The binder, an antibody Fv, covered a largely polar surface of a hemerythrin-like domain-containing protein from Pseudomonadota. This surface joined the helices and loops near the target's N-terminus to a helix near its C-terminus.

Target sequence: MAYFTWSEELRVGNSFIDSDHQKLISLVNRLHDAMAQGHGKDILGKIFDELIRYTREHFTREEEHMQKIRYADFAAHKQEHDKLIKDVVDLQSKFNAGNGMLSVQVSGFLRNWLVNHIMKTDTKLASALQAA

Starting heavy and light chains: VH: DVQLQESGPSLVKPSQTLSLTCSVTGDSVSKRLWSWIRKFPGNRLEYMGYVNKNGNTNYNPSLKSRISITRDTSKNQYYLDLNSVTTEDTATYYCANGDLKYWGQGTLVTVSA VL: DIVLTQSPATLSVTPGNSVSLSCRASQSVEKSLHWYQQKSHESPRLLIKYATESVSGIPSRFSGSGSGTDFTLSINSVETEDFGMYFCQQSFNGPLTFGGGTKLEIK

The two are predicted to dock like this:
Amino acid sequence: MAYFTWSEELRVGNSFIDSDHQKLISLVNRLHDAMAQGHGKDILGKIFDELIRYTREHFTREEEHMQKIRYADFAAHKQEHDKLIKDVVDLQSKFNAGNGMLSVQVSGFLRNWLVNHIMKTDTKLASALQAA
Amino acid sequence: DVQLQESGPSLVKPSQTLSLTCSVTGDSVSKRLWSWIRKFPGNRLEYMGYVNKNGNTNYNPSLKSRISITRDTSKNQYYLDLNSVTTEDTATYYCANGDLKYWGQGTLVTVSA
Amino acid sequence: DIVLTQSPATLSVTPGNSVSLSCRASQSVEKSLHWYQQKSHESPRLLIKYATESVSGIPSRFSGSGSGTDFTLSINSVETEDFGMYFCQQSFNGPLTFGGGTKLEIK
């Protein structure tokens, strides 16, 4: 039973965006499961680093497509991306310094952020890409 | 308890438009993603497309510009239009929710002169 | 499009025996693979979602396994009501696609 289950209600209708979102959900589940199972700092750090790297790659793919079609809401959409990256990099820094723990609250934050971003912001991008 | 029911003609002539209605009870058409699927003779299933809660559509490229999925939220219904049909469009047509858990009973549409 | 290849095309079984049905994807669908049963003159019935997850109201003799490209539906102790067609379906990449089906019939 997965912590964060993909639902077709999350589908925005763009092939790379939808497959990237399913991969991000899988990575959130891996992080959550590792925390729930009590894995050590090395394993949690590796999963968290992979999640951050894939998130950056996904945001880059979206932003490149937004620029290609001269997407009107590019600045606002990129601002959401930049804020998440800053927040997760700050968490990564605290974790690596030994002053913070990765807890299930982190996976809950990521899940809520993804659902809100997908349903409010990526839906608009997917529609613009389909029309272009 | 979600229920879906297809309705429409069982016979359509080539070159005409196939038009079907899905009536939904137990949930709101305006709040969910809703799908159309068809099953050809010989048991091949094809996902045709959807309309989502924002009214946006996405269609299987195999159907190109022949397909249109629309909805009427006041009647709690959504619709399939398939233009320029041929005998190869003969199939049982199903409406279903987004996760493909709830399906209508299916309606056989024959395309014949 | 992601092609799902099901094998065998037909599987004959004596009730009480166990069977496994195979679905192979042309590229990774991770765990976004679902199994359906369709009996004659009925609509498809969801059996297993996300490769391994049970569905409410489905008998426990149905189970799924696999991830990536290779998936299996297992039916322990087949019952007479289990005969019919079985389809896999992927939701990882658009368009959503179905396998060609496996017919389960009485031996």
């Amino acid at each position: 039973m997965a912590y964060f289950t993909w639902s077709e209600e999350l589908r925005v209708g763009n092939s790379f965006i939808d497959s990237d979102h399913q991969k991000l959900i899988s990575l959130v589940n891996r992080l959550h499961d590792a925390m729930a199972q009590g894995h050590g700092k090395d394993i949690l750090g590796k999963i968290f680093d992979e999640l951050i790297r894939y998130t950056r790659e996904h945001f880059t793919r979206e932003e490149e497509h937004m620029q290609k079609i001269r997407y009107a809401d590019f600045a606002a959409h990129k601002q959401e991306h930049d804020k998440l990256i800053k927040d997760v990099v700050d968490l990564q820094s605290k974790f690596n310094a030994g002053n913070g723990m990765l807890s299930v609250q982190v996976s809950g934050f990521l899940r809520n952020w993804l659902v809100n971003h997908i349903m409010k912001t990526d839906t608009k991008l997917a529609s613009a890409l389909q029309a272009a | 308890d979600v229920q879906l029911q297809e309705s429409g003609p069982s016979l359509v002539k080539p070159s005409q438009t196939l038009s079907l209605t899905c009536s939904v009870t137990g949930d709101s058409v305006s709040k969910r993603l809703w799908s159309w699927i068809r099953k050809f003779p010989g048991n091949r299933l094809e996902y045709m497309g959807y309309v989502n809660k924002n009214g946006n559509t996405n269609y299987n490229p195999s159907l190109k510009s022949r397909i249109s999925i629309t909805r009427d939220t006041s009647k709690n219904q959504y619709y399939l239009d398939l233009n320029s049909v041929t005998t190869e469009d003969t199939a049982t047509y199903y409406c279903a929710n987004g996760d493909l858990k709830y399906w209508g009973q299916g309606t056989l549409v024959t395309v014949s002169a | 499009d992601i092609v799902l290849t099901q094998s065998p095309a037909t599987l004959s079984v004596t009730p009480g025996n166990s069977v496994s049905l195979s679905c192979r994807a042309s590229q990774s669908v991770e765990k976004s693979l679902h199994w359906y049963q369709q009996k004659s003159h009925e609509s498809p019935r969801l059996l297993i979602k996300y490769a391994t997850e049970s569905v409410s109201g489905i008998p426990s003799r149905f189970s799924g396994s696999g991830s990536g490209t290779d998936f299996t539906l297992s039916i322990n102790s087949v019952e007479t009501e289990d005969f019919g067609m079985y389809f896999c379906q992927q939701s990882f990449n658009g368009p959503l696609t179905f396998g060609g089906g496996t017919k389960l019939e009485i031996k």

All the structures and effects described here were computed, with each design judged at its predicted interface, and none was measured. Residues are numbered sequentially along each chain, without an antibody numbering scheme. Each variant was built from and compared with the parent sequence, the best design up to that point.

## Variant 1: heavy 98 and light 96

The edits were heavy Gly98→Ala in CDR-H3 and light Leu96→Asn in CDR-L3. Both old residues grazed target Glu8, and the leucine also brushed target Arg11.

The variant was predicted to bind far more weakly and was dropped. It could not be placed reliably on the target, so its contacts offered no explanation. Glycine permits tight turns and leucine can support neighbouring loops, so either loss might have mattered.

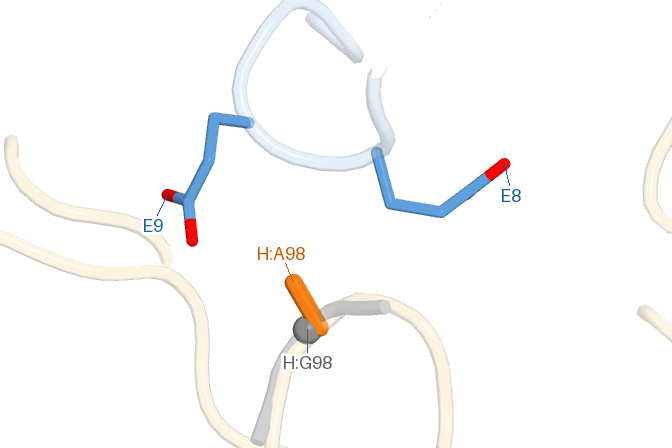
Heavy Gly98→Ala near target Glu8 and Glu9, with the old side chain gray, the new one orange and target residues blue. Each close-up shows one of several predicted models, with close polar atoms joined by dashes; the text goes by what most predictions agree on, which may be fewer bonds.

## Variant 2: light 30 and 96

Light Glu30→Tyr replaced a CDR-L1 residue lying just within reach of target Lys23 and Ser26. Light Leu96→Arg again changed the leucine beside target Glu8 and Arg11.

Predicted binding was much weaker, and the starting design remained the parent sequence. No dependable binding arrangement emerged. Both replacements were larger, making crowding plausible, but neither could be singled out.

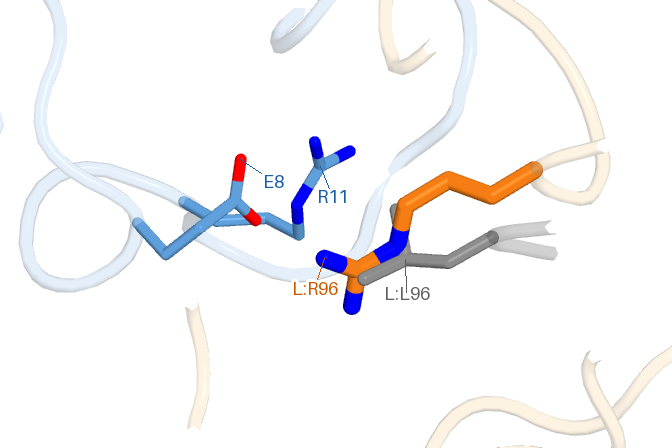
Light Leu96→Arg beside target Glu8 and Arg11.

## Variant 3: heavy 99 and light 53

Heavy Asp99→Ser changed a CDR-H3 residue that hydrogen-bonded to the backbone of target Glu8. Light Glu53→Gln, in CDR-L2, changed one that only skimmed target Ala2.

This variant was predicted to bind more tightly and became the parent sequence. Heavy Ser99 merely brushed Glu8, and light Gln53 had no lasting contact. Elsewhere, heavy Leu33 and Tyr50 settled against target Arg11 and Gly13 respectively, and heavy Asn52 bonded to the Arg11 backbone, while light Tyr50 and Asn93 lost hydrogen bonds. Removing negative charge near an acidic stretch of the target may have helped, although the two edits were never separated.

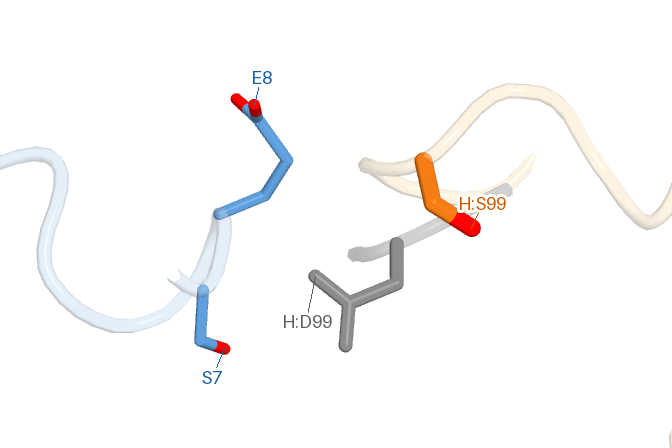
Heavy Asp99→Ser near target Ser7 and Glu8.

## Variant 4: heavy 57, light 30 and 94

The edits were heavy Thr57→Ile, light Glu30→Leu and light Gly94→Asp. The CDR-H2 threonine bonded to target Gln130 through both backbone and side chain. The glutamate now formed a salt bridge with target Lys23, and the CDR-L3 glycine just reached target Ser15.

Together they gave tighter predicted binding, and all three were carried forward. Heavy Ile57 kept the backbone bond, and light Leu30 lay against target Gln22 and Lys23. Light Asp94 nestled against Ser15 and hydrogen-bonded to it, despite the like charge of target Asp18 nearby. Exposed salt bridges often contribute little, so the new close contacts may have outweighed the lost one.

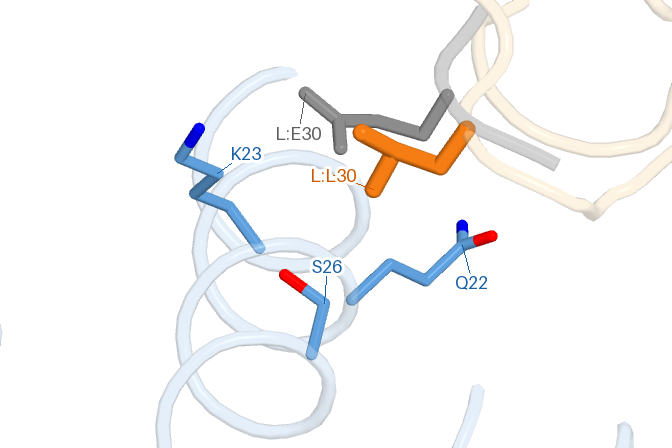
Light Glu30→Leu beside target Gln22, Lys23 and Ser26.

## Variant 5: light 96

The single edit was light Leu96→Lys. The leucine had only a marginal contact with target Arg11.

The lysine variant was predicted to bind more tightly and took over as the parent sequence. Light Lys96 formed a salt bridge with target Glu8, though it also sat near the positive Arg11. Heavy Asn58 gained a hydrogen bond to target Ser15, and light Leu30 drew away from target Gln22. The bridge probably contributed, but arginine here had fared poorly in variant 2, so either side-chain shape mattered or the different surrounding edits did.

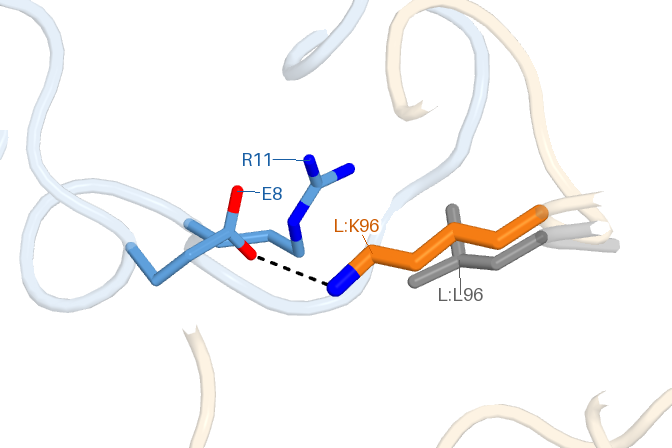
Light Leu96→Lys with target Glu8 and Arg11.

## Variant 6: light 50 and 94

Light Tyr50→Val changed a CDR-L2 residue that rested on target Trp6 and hydrogen-bonded to its backbone. Light Asp94→Tyr changed one that bonded to target Ser15 and, in this parent sequence, also formed a salt bridge with target Arg11.

The pair was predicted to bind far more weakly and was discarded. The modelled complex was too uncertain to read. Valine lacks tyrosine's reach and hydroxyl, and tyrosine lacks aspartate's charge, so both sets of contacts may have suffered.

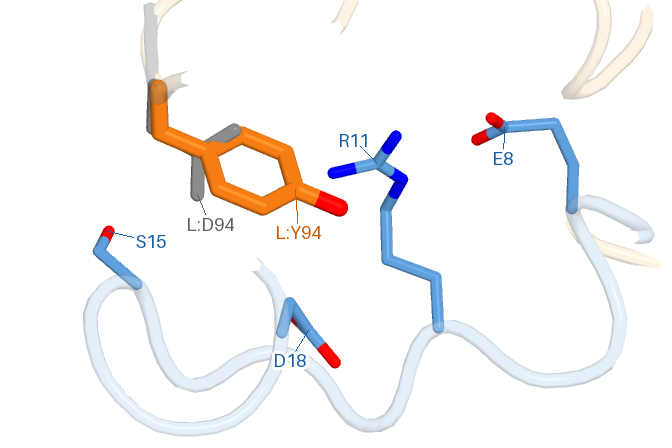
Light Asp94→Tyr, laid onto the parent's pose, near target Glu8, Arg11, Ser15 and Asp18.

## Variant 7: heavy 32

Heavy Arg32→Lys altered a CDR-H1 side chain that leaned against target Glu9.

Predicted binding was essentially unchanged, and the parent sequence was kept. The lysine leaned on Glu9 too, suggesting that either long, positive side chain could serve.

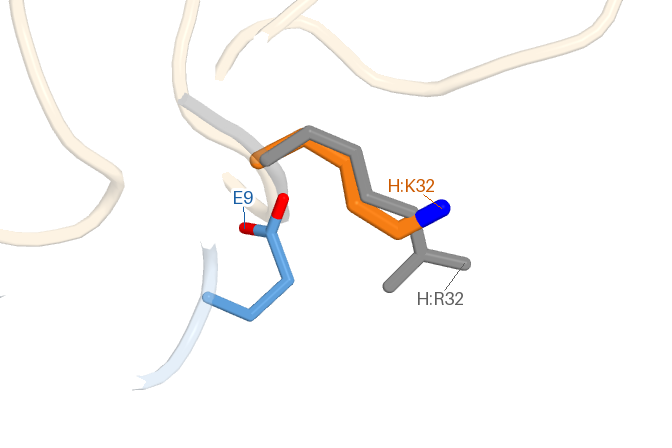
Heavy Arg32→Lys next to target Glu9.

## Variant 8: heavy 56 and light 93

The edits were heavy Asn56→Asp and light Asn93→Met. Heavy Asn56, in CDR-H2, hydrogen-bonded to target Ser127 and the backbone of target Val12, and fitted against Ser127 and Gln130. Light Asn93, in CDR-L3, bonded to target Ser19.

A large loss of predicted binding followed, and neither edit was kept. The variant found no trustworthy position on the target. Asparagine's side chain both donates and accepts hydrogen bonds, whereas aspartate normally only accepts and methionine does little of either, so either edit could have left a partner unsatisfied.

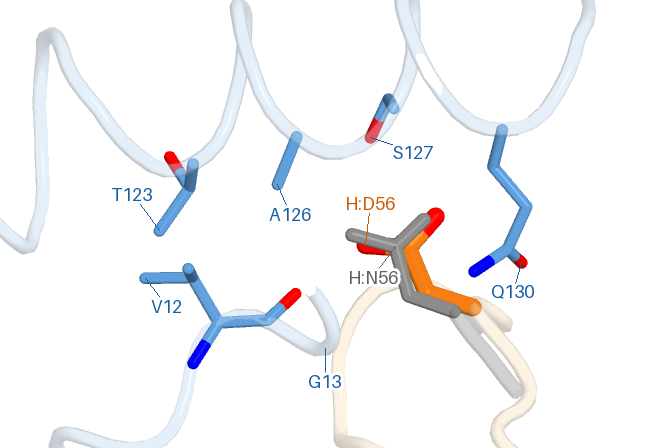
Heavy Asn56→Asp, laid onto the parent's pose, among target Val12, Gly13, Thr123, Ser127 and Gln130.

## Variant 9: light 32

Light Ser32→Arg replaced a small CDR-L1 residue that hydrogen-bonded to target Gln22.

With this edit alone, the Fv was predicted to bind much more weakly, so serine stayed. No credible complex was obtained. Arginine may have been too large for the space, and its charge may have been unwelcome near target Lys23.

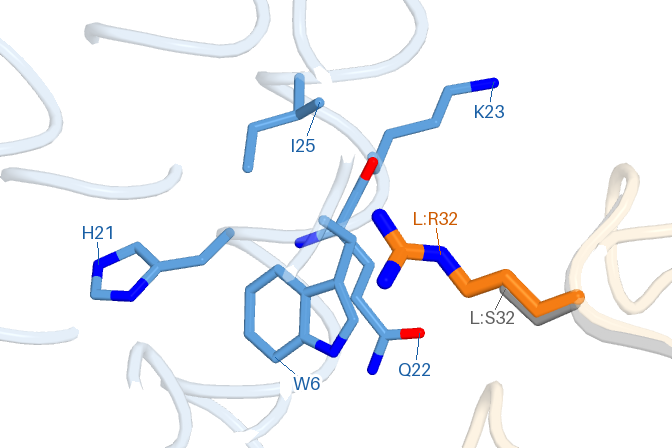
Light Ser32→Arg, laid onto the parent's pose, near target Trp6, Gln22 and Lys23.

## Variant 10: heavy 98 and 99

Heavy Gly98→Asp and heavy Ser99→Val changed adjacent CDR-H3 residues, each in faint contact with target Glu8.

The variant was predicted to bind more weakly and was set aside. Heavy Val99 pressed against Glu8, while heavy Asp98 remained at its fringe. Heavy Arg32 and Leu33 lost their hold on target Glu9, and CDR-H2 contacts rearranged, with heavy Lys53 and Asn54 gaining bonds to target backbone. Added bulk or an acid near Glu8 may have shifted the heavy chain.

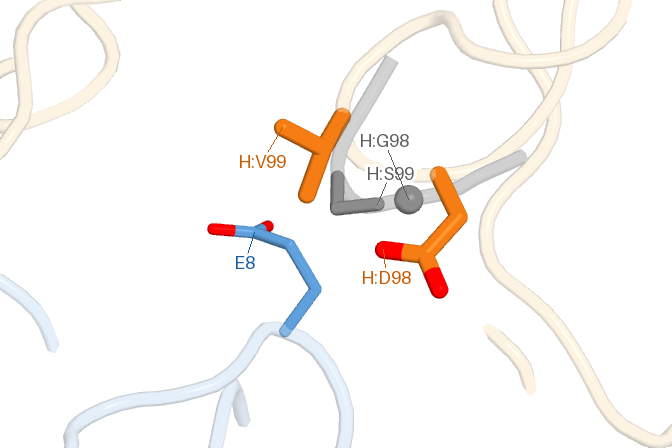
Heavy Gly98→Asp and Ser99→Val beside target Glu8.

## Variant 11: light 91 and 96

Light Ser91→Phe changed a CDR-L3 residue whose backbone bonded to target Arg11 and Gln22. Light Lys96→Val changed the salt-bridge partner of target Glu8.

The variant was predicted to bind about as tightly as the parent sequence, which was retained. Light Phe91 kept the backbone bonds and lay against target Trp6, while light Val96 made no persistent contact. Light Tyr50 also came to rest on target Thr5. The new packing may have offset the lost bridge.

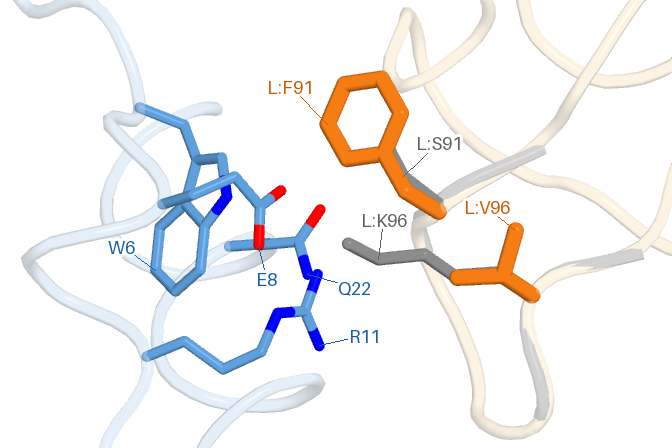
Light Ser91→Phe and Lys96→Val with target Trp6, Glu8, Arg11 and Gln22.

## Variant 12: light 92, 94 and 96

CDR-L3 received light Phe92→Lys, Asp94→Glu and Lys96→Trp. The phenylalanine lay along target Ser19 and Gln22, bonding to both through its backbone. The aspartate engaged target Arg11 and Ser15, and the lysine paired with target Glu8.

Binding was predicted to be far weaker, and the edits were abandoned. Light Lys92 still bonded to Ser19 and Gln22, Glu94 reproduced the aspartate's contacts, and Trp96 lay against Glu8 and Arg11 without a salt bridge. Across the interface, heavy Arg32 and Leu33 let go of target Glu9, and heavy Asn56 lost its bond to target Ser127. The reshaped loop may have displaced the heavy chain even though its own contacts looked reasonable.

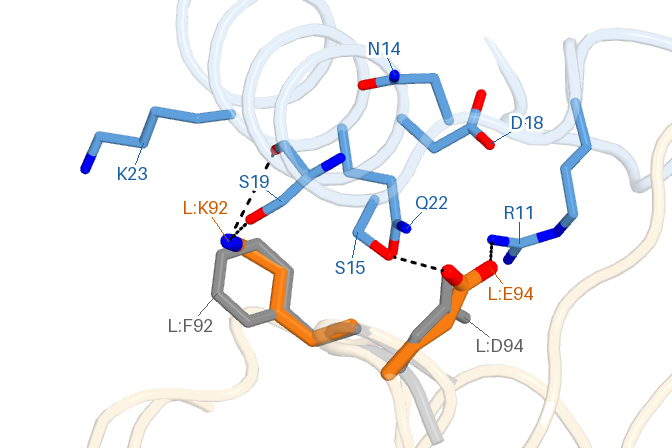
Light Asp94→Glu and Phe92→Lys near target Arg11, Ser15, Asp18, Ser19 and Gln22.

## Variant 13: heavy 52, light 32 and 92

The edits were heavy Asn52→Asp, light Ser32→Ala and light Phe92→Tyr. The CDR-H2 asparagine bonded to the backbone of target Arg11 and Val12. The serine bonded to target Gln22, and the phenylalanine covered target Ser19 and Gln22.

Conservative as these edits looked, they were predicted to bind much more weakly and went no further. The variant's placement was unreliable. Losing the asparagine's donor group or the serine's hydroxyl could have been responsible, as could the hydroxyl added to the ring.

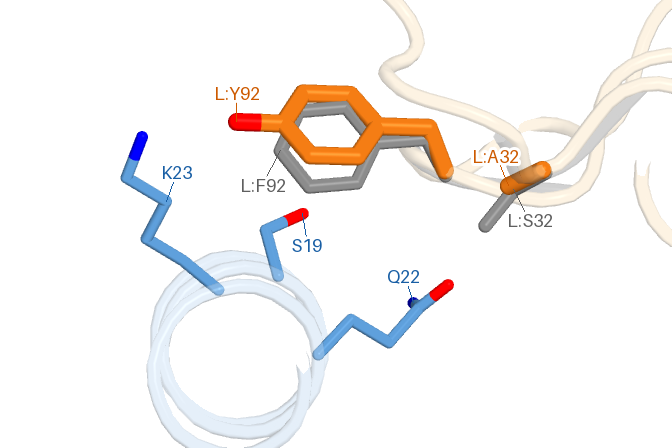
Light Phe92→Tyr and Ser32→Ala, laid onto the parent's pose, near target Ser19, Gln22 and Lys23.

## Variant 14: heavy 56 and light 92

Heavy Asn56→Lys replaced the residue linking target Val12 with Ser127 and Gln130. Light Phe92→Arg replaced the ring over target Ser19 and Gln22.

The parent sequence stood, as this variant was predicted to bind far more weakly. It yielded no interpretable interface. Long, charged side chains may have fitted poorly at either close contact.

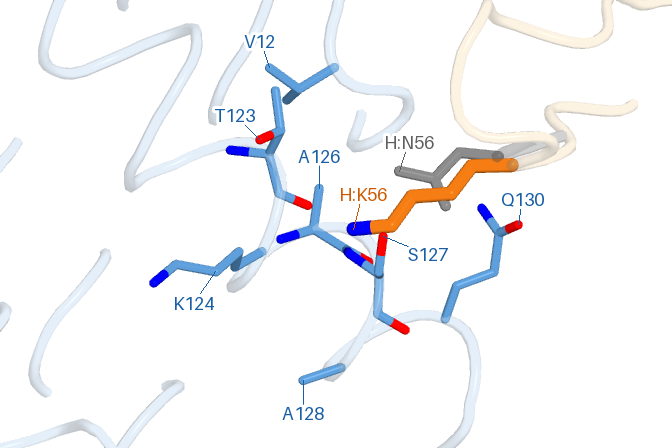
Heavy Asn56→Lys, laid onto the parent's pose, near target Val12, Thr123, Lys124, Ser127 and Gln130.

## Variant 15: heavy 56

Heavy Asn56→Tyr was made alone, at the residue bonded to target Ser127 and the Val12 backbone.

It was predicted to bind much more weakly and was not adopted. The tyrosine rested on Ser127 but made neither hydrogen bond and lost contact with target Gln130. Heavy Asn58 and light Asp94 also lost their bonds to target Ser15. Taken with the aspartate and lysine variants, this suggested that the site suited a compact, neutral amide.

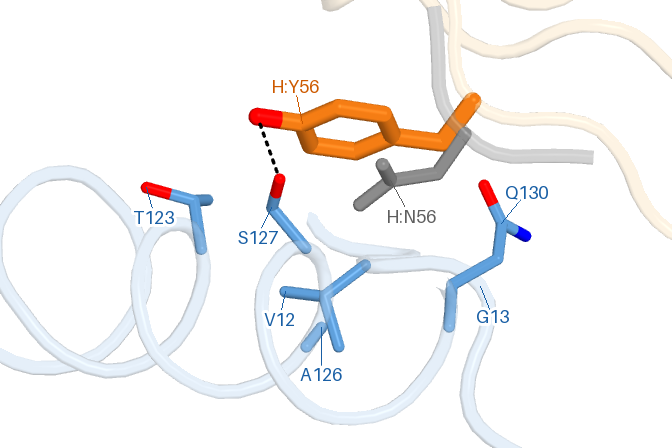
Heavy Asn56→Tyr among target Val12, Gly13, Thr123, Ser127 and Gln130.

## What the target wanted

The best design was variant 5, carrying heavy Thr57→Ile and Asp99→Ser with light Glu30→Leu, Glu53→Gln, Gly94→Asp and Leu96→Lys. It was predicted to bind far more tightly than the starting design, with a confidently modelled interface.

Final heavy and light chains: VH: DVQLQESGPSLVKPSQTLSLTCSVTGDSVSKRLWSWIRKFPGNRLEYMGYVNKNGNINYNPSLKSRISITRDTSKNQYYLDLNSVTTEDTATYYCANGSLKYWGQGTLVTVSA VL: DIVLTQSPATLSVTPGNSVSLSCRASQSVLKSLHWYQQKSHESPRLLIKYATQSVSGIPSRFSGSGSGTDFTLSINSVETEDFGMYFCQQSFNDPKTFGGGTKLEIK

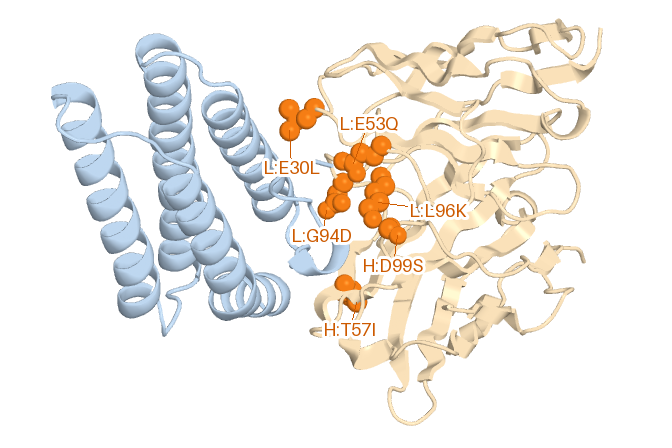
The final complex, with the target pale blue, the binder pale orange and side chains that differ from the start as orange spheres.

The predictions favored compact polar residues against the target's loop and helices: asparagine at heavy 56 for Val12 and Ser127, and serine at light 32 for Gln22. Single edits supported both choices. Less directly, they favored asparagine at heavy 52 for the Arg11 and Val12 backbone, and at light 93 for Ser19.

Around the charged patch, they favored lysine at light 96 for Glu8, aspartate at light 94 for Arg11 and Ser15, and arginine or lysine at heavy 32 for Glu9. The best design also set light Tyr50 against Trp6, light Phe92 against Ser19 and Gln22, and light Leu30 against Lys23, though none was tested alone. Heavy 57 and light 91 bonded through their backbones and accepted larger hydrophobic side chains.

The clearest things to avoid were bulky replacements at heavy 56 and light 32. On weaker evidence from combined edits, the predictions also disfavored replacing heavy Gly98, placing acids at heavy 52, 56 or 99, and exchanging light Phe92 for a positive residue.